# A minibinder against an actinomycete prenyltransferase

Our starting design is a helical minibinder of 91 residues that lays its second helix across a loop-rich surface of a prenyltransferase from Actinomycetes.

Target: MGDVLTTLRDSTDPAMRRLAGDDAADPMDSRRVRTLLDFPTDVHPYRKWWGIHWRLVELADLGARPQRGALEAAVDRELSWLTSPAHVRAVTAVNGRYRRCASQEGNALYACATLGFADDPRVRQLVENLLAWQWPDGGWNCNGAPDAWRSSFHETVTPALGLAAYHAATGDLDARAAAARSAELFLEHRMFRRLADGSVIHPTWVKLHYPAYWHYDVGQGLRLLQVLGLLDDPRAQDALDVVEGARRGDGRFSGPAWWNAQMRPSVDWGRGPDNDMLNLRAANVLHAAGRAG

Starting binder: MLTEEQREEIRKLFEEFVKEDKEEIIQEVKENAIDDEDLDYLASKRIEMLRSQAQYGGDLDGEELDELFDEKYQELKEKMKEIYKELQEEQ

Co-folded model of the target and the binder:
């Protein structure tokens, strides 16, 4: 089943054509890439959903390869925020567990490592911080409740993807091991199920989304397994069934969005079957898992 | 120790942030909450965002700052509970 990938090779967006296998397409000719490179200079990098933080992730997702100089000021603002003493010290351990919305560091790590900045000492600092903050169950959480005892899937999948991207760029084995601990947390829950009775933890986790921003869904969890070479684990099979079940009669995939026009994303990614990045990712993970039909 | 001017600026930031993000808060509760633990998480996440904005470009810390954010955490959690109950009643 490569019909949606075949369609994407004819996309009007050259970044999508390249991602779908057209090696002649240049992602730097993409209008979406040009829009994302127009970084705001007068708002916090985390300004939802059009700030530097989100644009860097979307550029990395599109396979953009801008010259380093085009990114340096934006990367400097992003990394200065996330490695500032105020940011690092803002929340300390409560009952022996660090309370950190680590998806912030995870997105930055993923984007910066993918976009050619793995050599920046502040990217190394993000890795060291994530390793220090990781909970015993393999994840992260910013829940301030004193009795919080388990990691948030939202705050775990993003740092895990960032650590995996850092490993891919540098060969760092500690980063890979930390990402693998997060993958094991997801696999223990069969990617979305409660341990006690096997029920669905959150109904939104079994729907596909792009962009993910800071959110977890099974598509994000399966991406982590794919980049770590773990898609053939039997505990991933129910999540792969969910992705297949989102496939429509026309071969495209269903899924809601985490955003709307009032939230002001930089790029209109569309919804469900019109969202070409969602289609690409769903098709790719099914193909990698041997599920062409 | 926070100065009086710093305390007023942080209070103003909280009021503006909650006002500007009201629709986003509603969407977050709608999409991400099925119980009280989820509401604790969402409130905690939003408080970390507010602290980050208050501290951007500066190095603020201390017990007064922690107490102020603790108060706002409780306020925000109560607002989110109200939204959650309203959304359930619309079913």
């Amino acid at each position: 089943m490569g019909d949606v990938l075949t369609t994407l090779r004819d996309s009007t967006d050259p970044a999508m054509r390249r991602l779908a296998g057209d090696d002649a397409a240049d992602p730097m000719d993409s209008r979406r890439v040009r829009t994302l490179l127009d970084f705001p200079t007068d708002v916090h990098p985390y300004r939802k959903w059009w700030g530097i933080h989100w644009r860097l992730v979307e550029l990395a997702d599109l396979g953009a390869r801008p010259q380093r100089g085009a990114l340096e000021a934006a990367v400097d603002r992003e990394l200065s925020w996330l490695t500032s003493p105020a940011h690092v010290r803002a929340v300390t351990a409560v009952n022996g567990r660090y309370r950190r919305c680590a998806s912030q560091e995870g997105n930055a790590l993923y984007a910066c490592a993918t976009l050619g900045f793995a050599d920046d000492p502040r990217v190394r600092q993000l890795v060291e911080n994530l390793l220090a903050w990781q909970w015993p169950d393999g994840g992260w959480n910013c829940n301030g409740a004193p009795d919080a005892w388990r990691s948030s899937f939202h705050e775990t999948v993003t740092p895990a993807l960032g650590l995996a991207a850092y490993h891919a760029a540098t060969g760092d084995l500690d980063a890979r091991a930390a990402a693998a601990r997060s993958a094991e947390l997801f696999l223990e829950h069969r990617m979305f199920r409660r341990l006690a009775d096997g029920s669905v933890i959150h109904p939104t986790w079994v729907k596909l989304h792009y962009p993910a921003y800071w959110h977890y869904d099974v598509g994000q969890g399966l991406r982590l397994l794919q980049v770590l070479g773990l898609l053939d684990d039997p505990r991933a099979q129910d999540a792969l069934d969910v992705v297949e079940g989102a496939r429509r009669g026309d071969g495209r995939f269903s899924g809601p969005a985490w955003w709307n026009a009032q939230m002001r994303p930089s790029v209109d990614w569309g919804r469900g079957p019109d969202n070409d990045m969602l289609n690409l990712r769903a098709a790719n993970v099914l193909h990698a898992a041997g599920r062409a039909g | 120790m926070l100065t009086e001017e710093q305390r007023e600026e942080i209070r103003k930031l909280f009021e503006e942030f909650v006002k500007e993000d009201k629709e986003e808060i509603i969407q977050e509760v709608k999409e991400n909450a099925i119980d009280d633990e989820d509401l604790d998480y969402l409130a905690s996440k939003r408080i970390e965002m507010l602290r980050s904005q208050a501290q951007y470009g500066g190095d603020l810390d201390g017990e007064e700052l922690d107490e102020l954010f603790d108060e706002k955490y409780q306020e925000l959690k109560e607002k989110m509970k109200e939204i959650y109950k309203e959304l359930q009643e619309e079913q």

On that helix, binder Y41 nestles among target C142, S152, H154, E155 and W214, while binder E37, K45 and E48 form salt bridges with target R150, E155 and R100, respectively. From helix 1, binder E24 and E28 pair with target K48. In the loop after helix 2, binder Y56 rests against target H44, P45 and W81, and binder D61 pairs with target R89.

All the structures and binding effects here come from computation, not from experiment. Each mutant is built on the best design so far, the template, and compared with it.

## E31R + R46K

Predicted affinity falls sharply. In helix 1, E31 hydrogen-bonds to target T204 through a backbone atom; in helix 2, R46 sits near the like-charged target K48. Lysine keeps that charge and R31 adds another, but the mutant cannot be placed reliably, so its contacts are unknown.

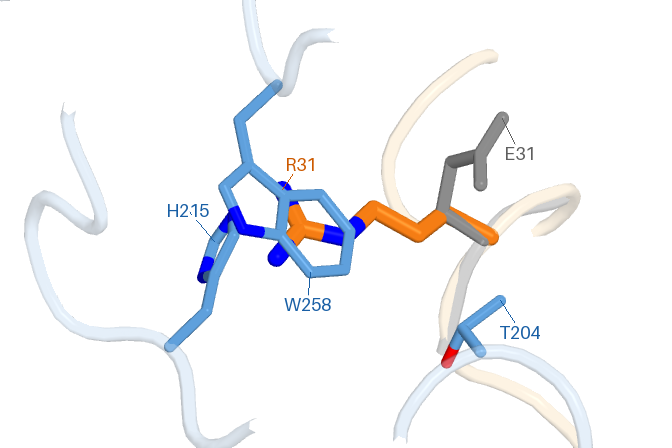
E31R on the template's pose near target T204, H215 and W258, with the old side chain gray, the new one orange and target residues blue. Here and below, any dashes link polar atoms that lie close in one sampled model; the description keeps to bonds found in a majority of the models.

## N32D + R51L

This mutant is expected to be a much weaker binder. N32 in helix 1 only grazes target H154, H202 and H215, and R51 in helix 2 brushes target A90. The changes make the binder more negative, but with no trustworthy pose, the cause stays open.

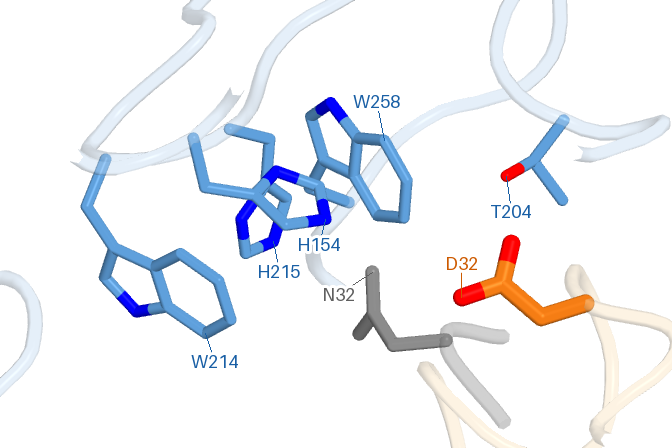
N32D on the template's pose, near target H154, W214 and H215.

## L42K + D59S

The pair is predicted to diminish binding greatly. L42 in helix 2 lightly touches target W214, and loop residue D59 has no lasting partner. The mutant's placement is uncertain; perhaps lysine disturbs packing that the greasy leucine supports.

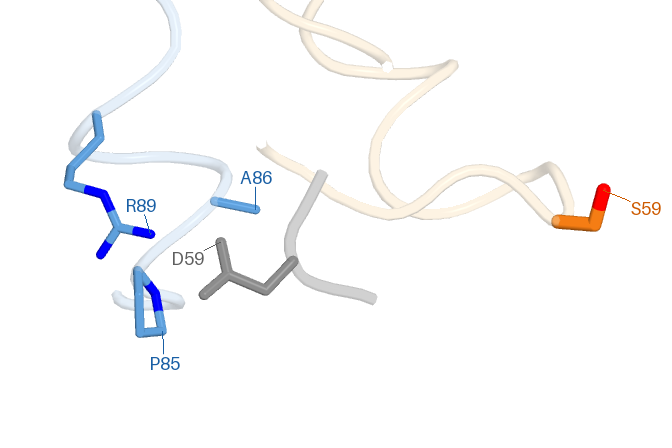
D59S on the template's pose, near target P85, A86 and R89.

## Q27K + R46I

This one comes out far behind in the prediction. Isoleucine removes the positive charge beside target K48, while Q27 in helix 1 has no stable contact to lose. No dependable pose emerges, and the old contacts do not explain why.

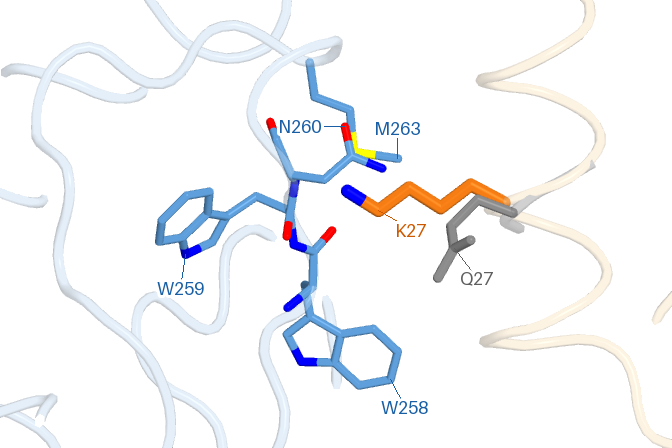
Q27K on the template's pose, near target W258, W259 and N260.

## E24V + R46K

Predicted affinity drops steeply. Valine cannot make E24's salt bridge to target K48, and K46 keeps a positive charge at a position close to that lysine. This may make a poor electrostatic match, though the pose is too doubtful to tell.

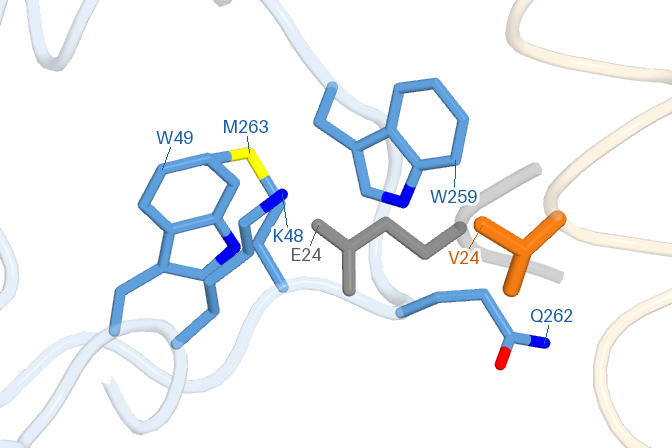
E24V, with target K48, W49 and W259.

## I34Q + S52D + K72Y

Together these are predicted to diminish binding severely. Loop residue I34 leans on target H202, S52 in helix 2 skims target H44, W81 and H87, and K72 in helix 3 has no regular partner. A charged aspartate could be costly among those rings, but the mutant finds no convincing position.

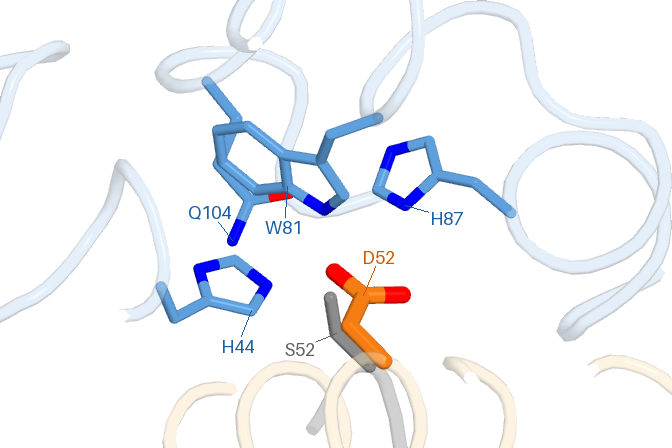
S52D on the template's pose, near target H44, W81 and H87.

## G58K + Y73R

This mutant is expected to be a much stronger binder, and it becomes the template. Loop position 58 makes no consistent contact before or after. In helix 3, Y73 makes none either, whereas R73 reaches target G144. Binder E48 also gains a hydrogen bond to target Q104, while binder E28 slips off target W214. Arginine's reach plausibly extends the interface, although the two changes are not tested apart.

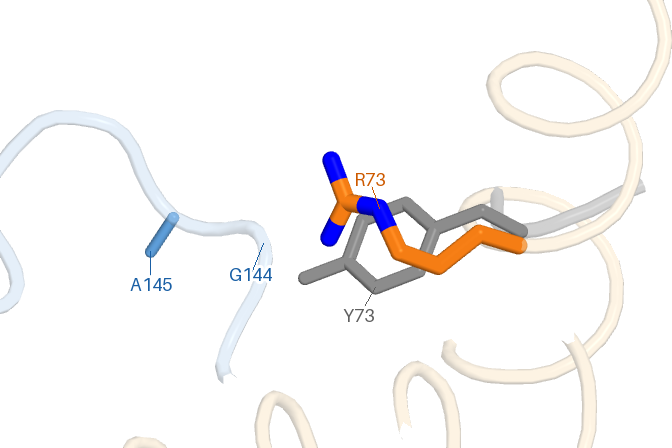
Y73R, with target G144 and A145.

## E37D + R73K

Predicted affinity falls a long way, though both charges are conserved. E37 has a salt bridge to target R150 and a backbone hydrogen bond with target N143; D37 holds neither. K73 only brushes target G144, where arginine rests against it. The bridge from binder E24 to target K48 also goes. Both replacements are shorter, suggesting that reach matters as well as charge.

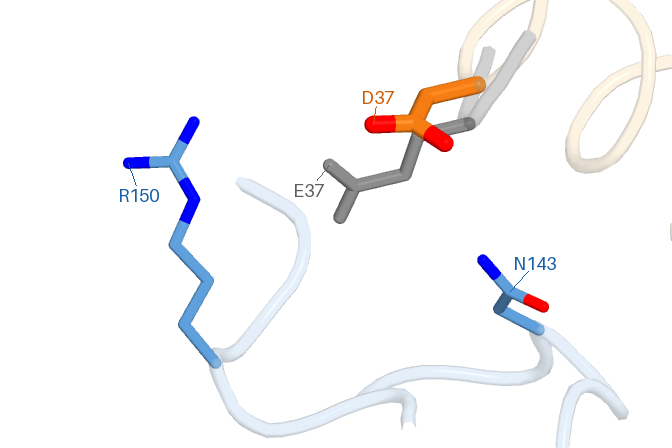
E37D, with target N143 and R150.

## E31L + Y41L

The mutant lands far behind in the prediction. L31 trades the hydrogen bond to target T204 for contact with target W258. Of Y41's whole pocket, L41 keeps only target S152, and it has no hydroxyl to offer target E155. Neighbors pick up contacts, but the salt bridges to target K48 from binder E24 and to target R89 from binder D61 vanish. Leucine probably underfills the pocket.

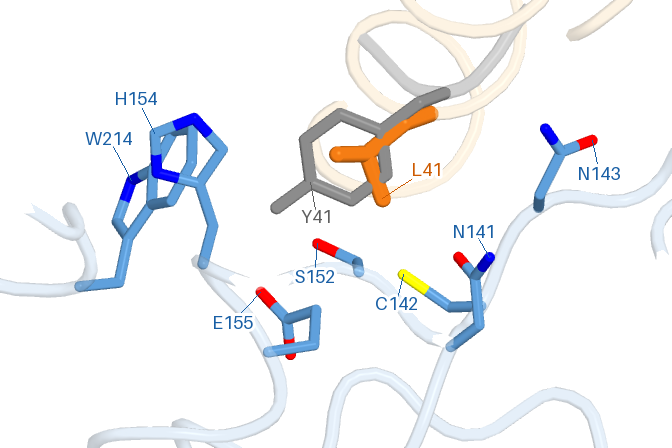
Y41L, with target C142, S152, H154, E155 and W214.

## E20V + E24Q + E31K

Removing these acids from helix 1 is predicted to diminish binding sharply. E20 has no fixed partner, E31 bonds to target T204, and E24 now hydrogen-bonds to target W49 as well as pairing with target K48. Glutamine cannot form that salt bridge, a possible factor, but the mutant's pose is unreliable.

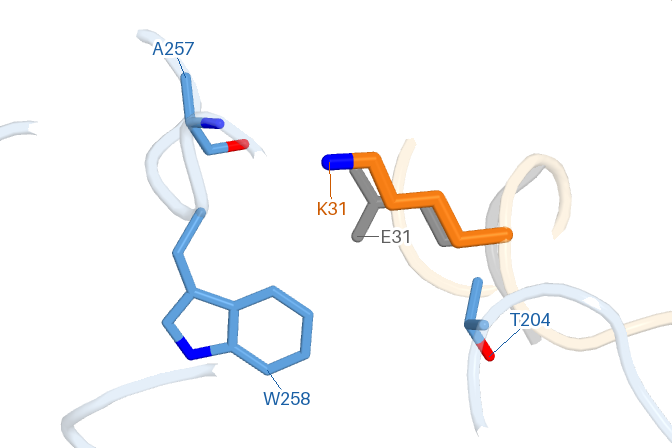
E31K on the template's pose, near target T204, A257 and W258.

## E20W + E37K + Y41S

We expect a far weaker binder from this prediction. Tryptophan adds bulk at unengaged position 20, lysine reverses the charge facing target R150, and serine removes the ring from the pocket by target H154. Either of the last two could explain the failure to settle on a pose.

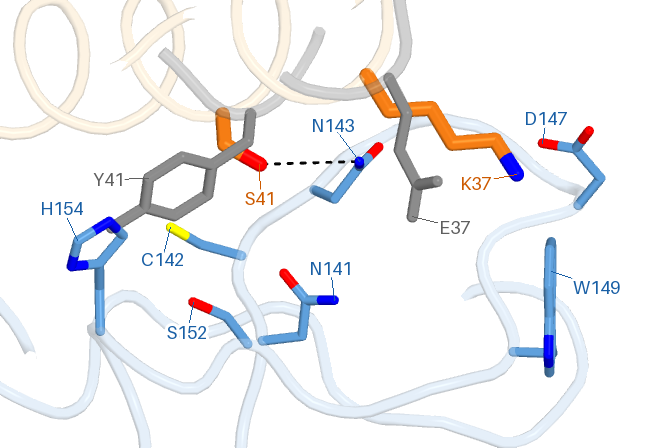
Y41S and E37K, with target C142, N143, S152 and H154.

## E28L + R46H + Q53F

Predicted affinity rises, and all three changes enter the template. In helix 2, Q53 touches only target H44, while F53 spreads to target Y46 and R47 too; an aromatic ring suits those flat side chains. Mostly neutral H46 lies lightly against target K48, probably easing the repulsion. L28 gives up the salt bridge to that lysine and just grazes target H215. The gain belongs to the set as a whole.

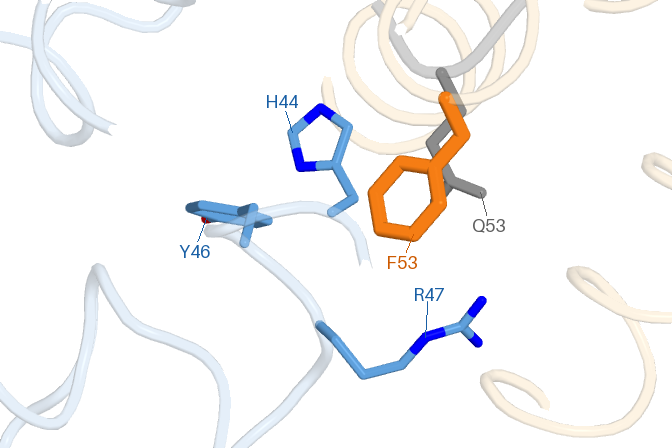
Q53F, with target H44, Y46 and R47.

## Y56G + D61W

These loop changes come out far behind in the prediction. Glycine loses Y56's hold on target H44 and P45. W61 still lies against target R89 and hydrogen-bonds to its backbone, but the salt bridge passes to binder D59, and binder E48 loses its bond to target Q104. The missing tyrosine ring, and glycine's flexibility, may outweigh the new contacts.

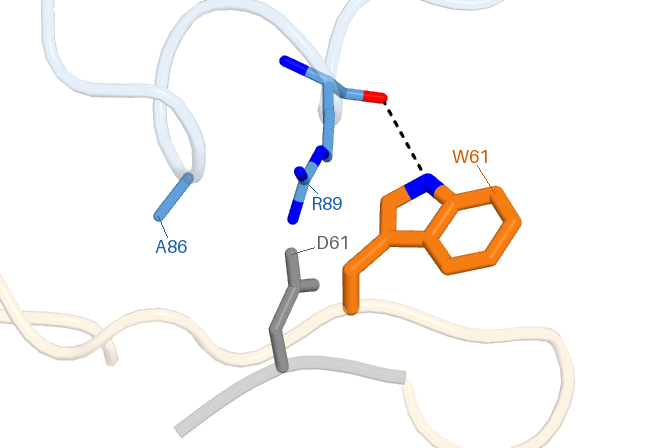
D61W, with target A86 and R89.

## L28E + Q55M

This mutant is expected to be a weaker binder. The restored E28 settles against target W214, and M55 in helix 2 presses on target A86, which glutamine only skims. However, binder E48 loses packing with target R100 and its bond to target Q104, and binder D61 loses its bridge to target R89. Those losses may outweigh the local gains.

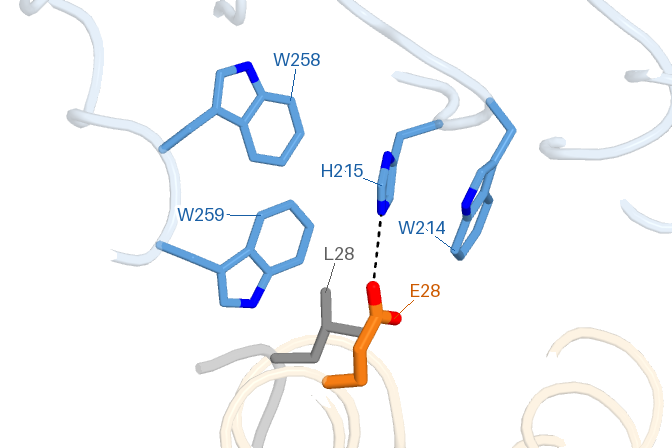
L28E, with target W214, H215 and W258.

## D61S + D66T

Predicted affinity plunges. Loop residue D61 and helix 3 residue D66 both form salt bridges with target R89, which neutral serine and threonine cannot do. The mutant has no credible pose, plausibly because this end loses its charge pairing.

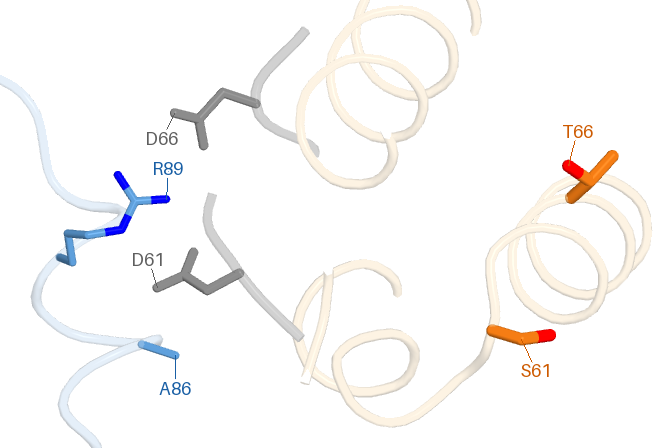
D61S and D66T on the template's pose, near target A86 and R89.

## L28E + I34Q

This pair is predicted to boost binding, and both changes are kept. E28 lies against target W214 and hydrogen-bonds to target H215, which leucine cannot do. Q34 sits snugly against target H202, which I34 only brushes in the template. Binder E24 and K45 gain hydrogen bonds to target W49 and Y46, respectively. Polar side chains seem to suit these histidines, yet each change also appears in a losing mutant, so context matters.

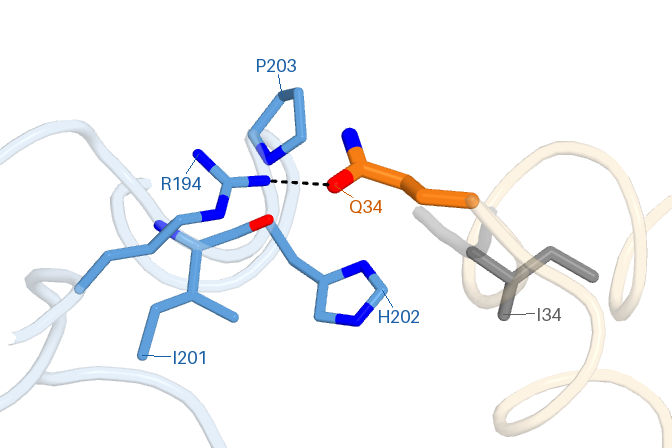
I34Q, with the old binder laid onto the new pose, near target I201, H202 and P203.

## What this target wants

That last mutant is the best design overall, with a confidently modelled interface and far stronger predicted binding than the start. It carries I34Q + R46H + Q53F + G58K + Y73R, with position 28 back to glutamate.

Final binder: MLTEEQREEIRKLFEEFVKEDKEEIIQEVKENAQDDEDLDYLASKHIEMLRSFAQYGKDLDGEELDELFDEKRQELKEKMKEIYKELQEEQ

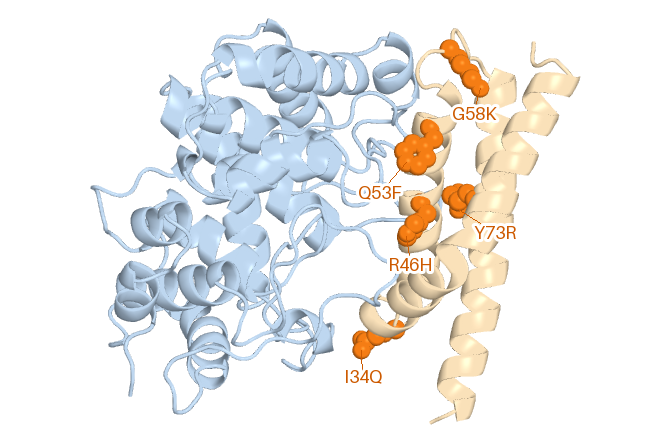
The whole final complex, with the target pale blue, the binder pale orange and the side chains that differ from the start as orange spheres.

Every mutant combines changes, so preferences at single positions are inferences. The predictions favor an interface carried by helix 2, with binder Y41 filling the pocket by target H154 and bonding to target E155, and binder K45 pairing with that same acid. They also favor aromatic rings at binder 53 and 56, around target H44.

The target's basic residues appear to want acids: binder E24 for target K48, full-length binder E37 for target R150, binder E48 for target R100, and binder D61 and D66 for target R89. At the edges, the best design uses polar E28 and Q34 against target histidines, H46 beside target K48, and the long R73 to reach target G144.

The predictions argue against shrinking binder Y41 or Y56, shortening binder E37 and R73, or neutralizing or reversing the paired acids at binder 24, 37, 61 and 66. Every mutant replacing binder E31 also fares poorly.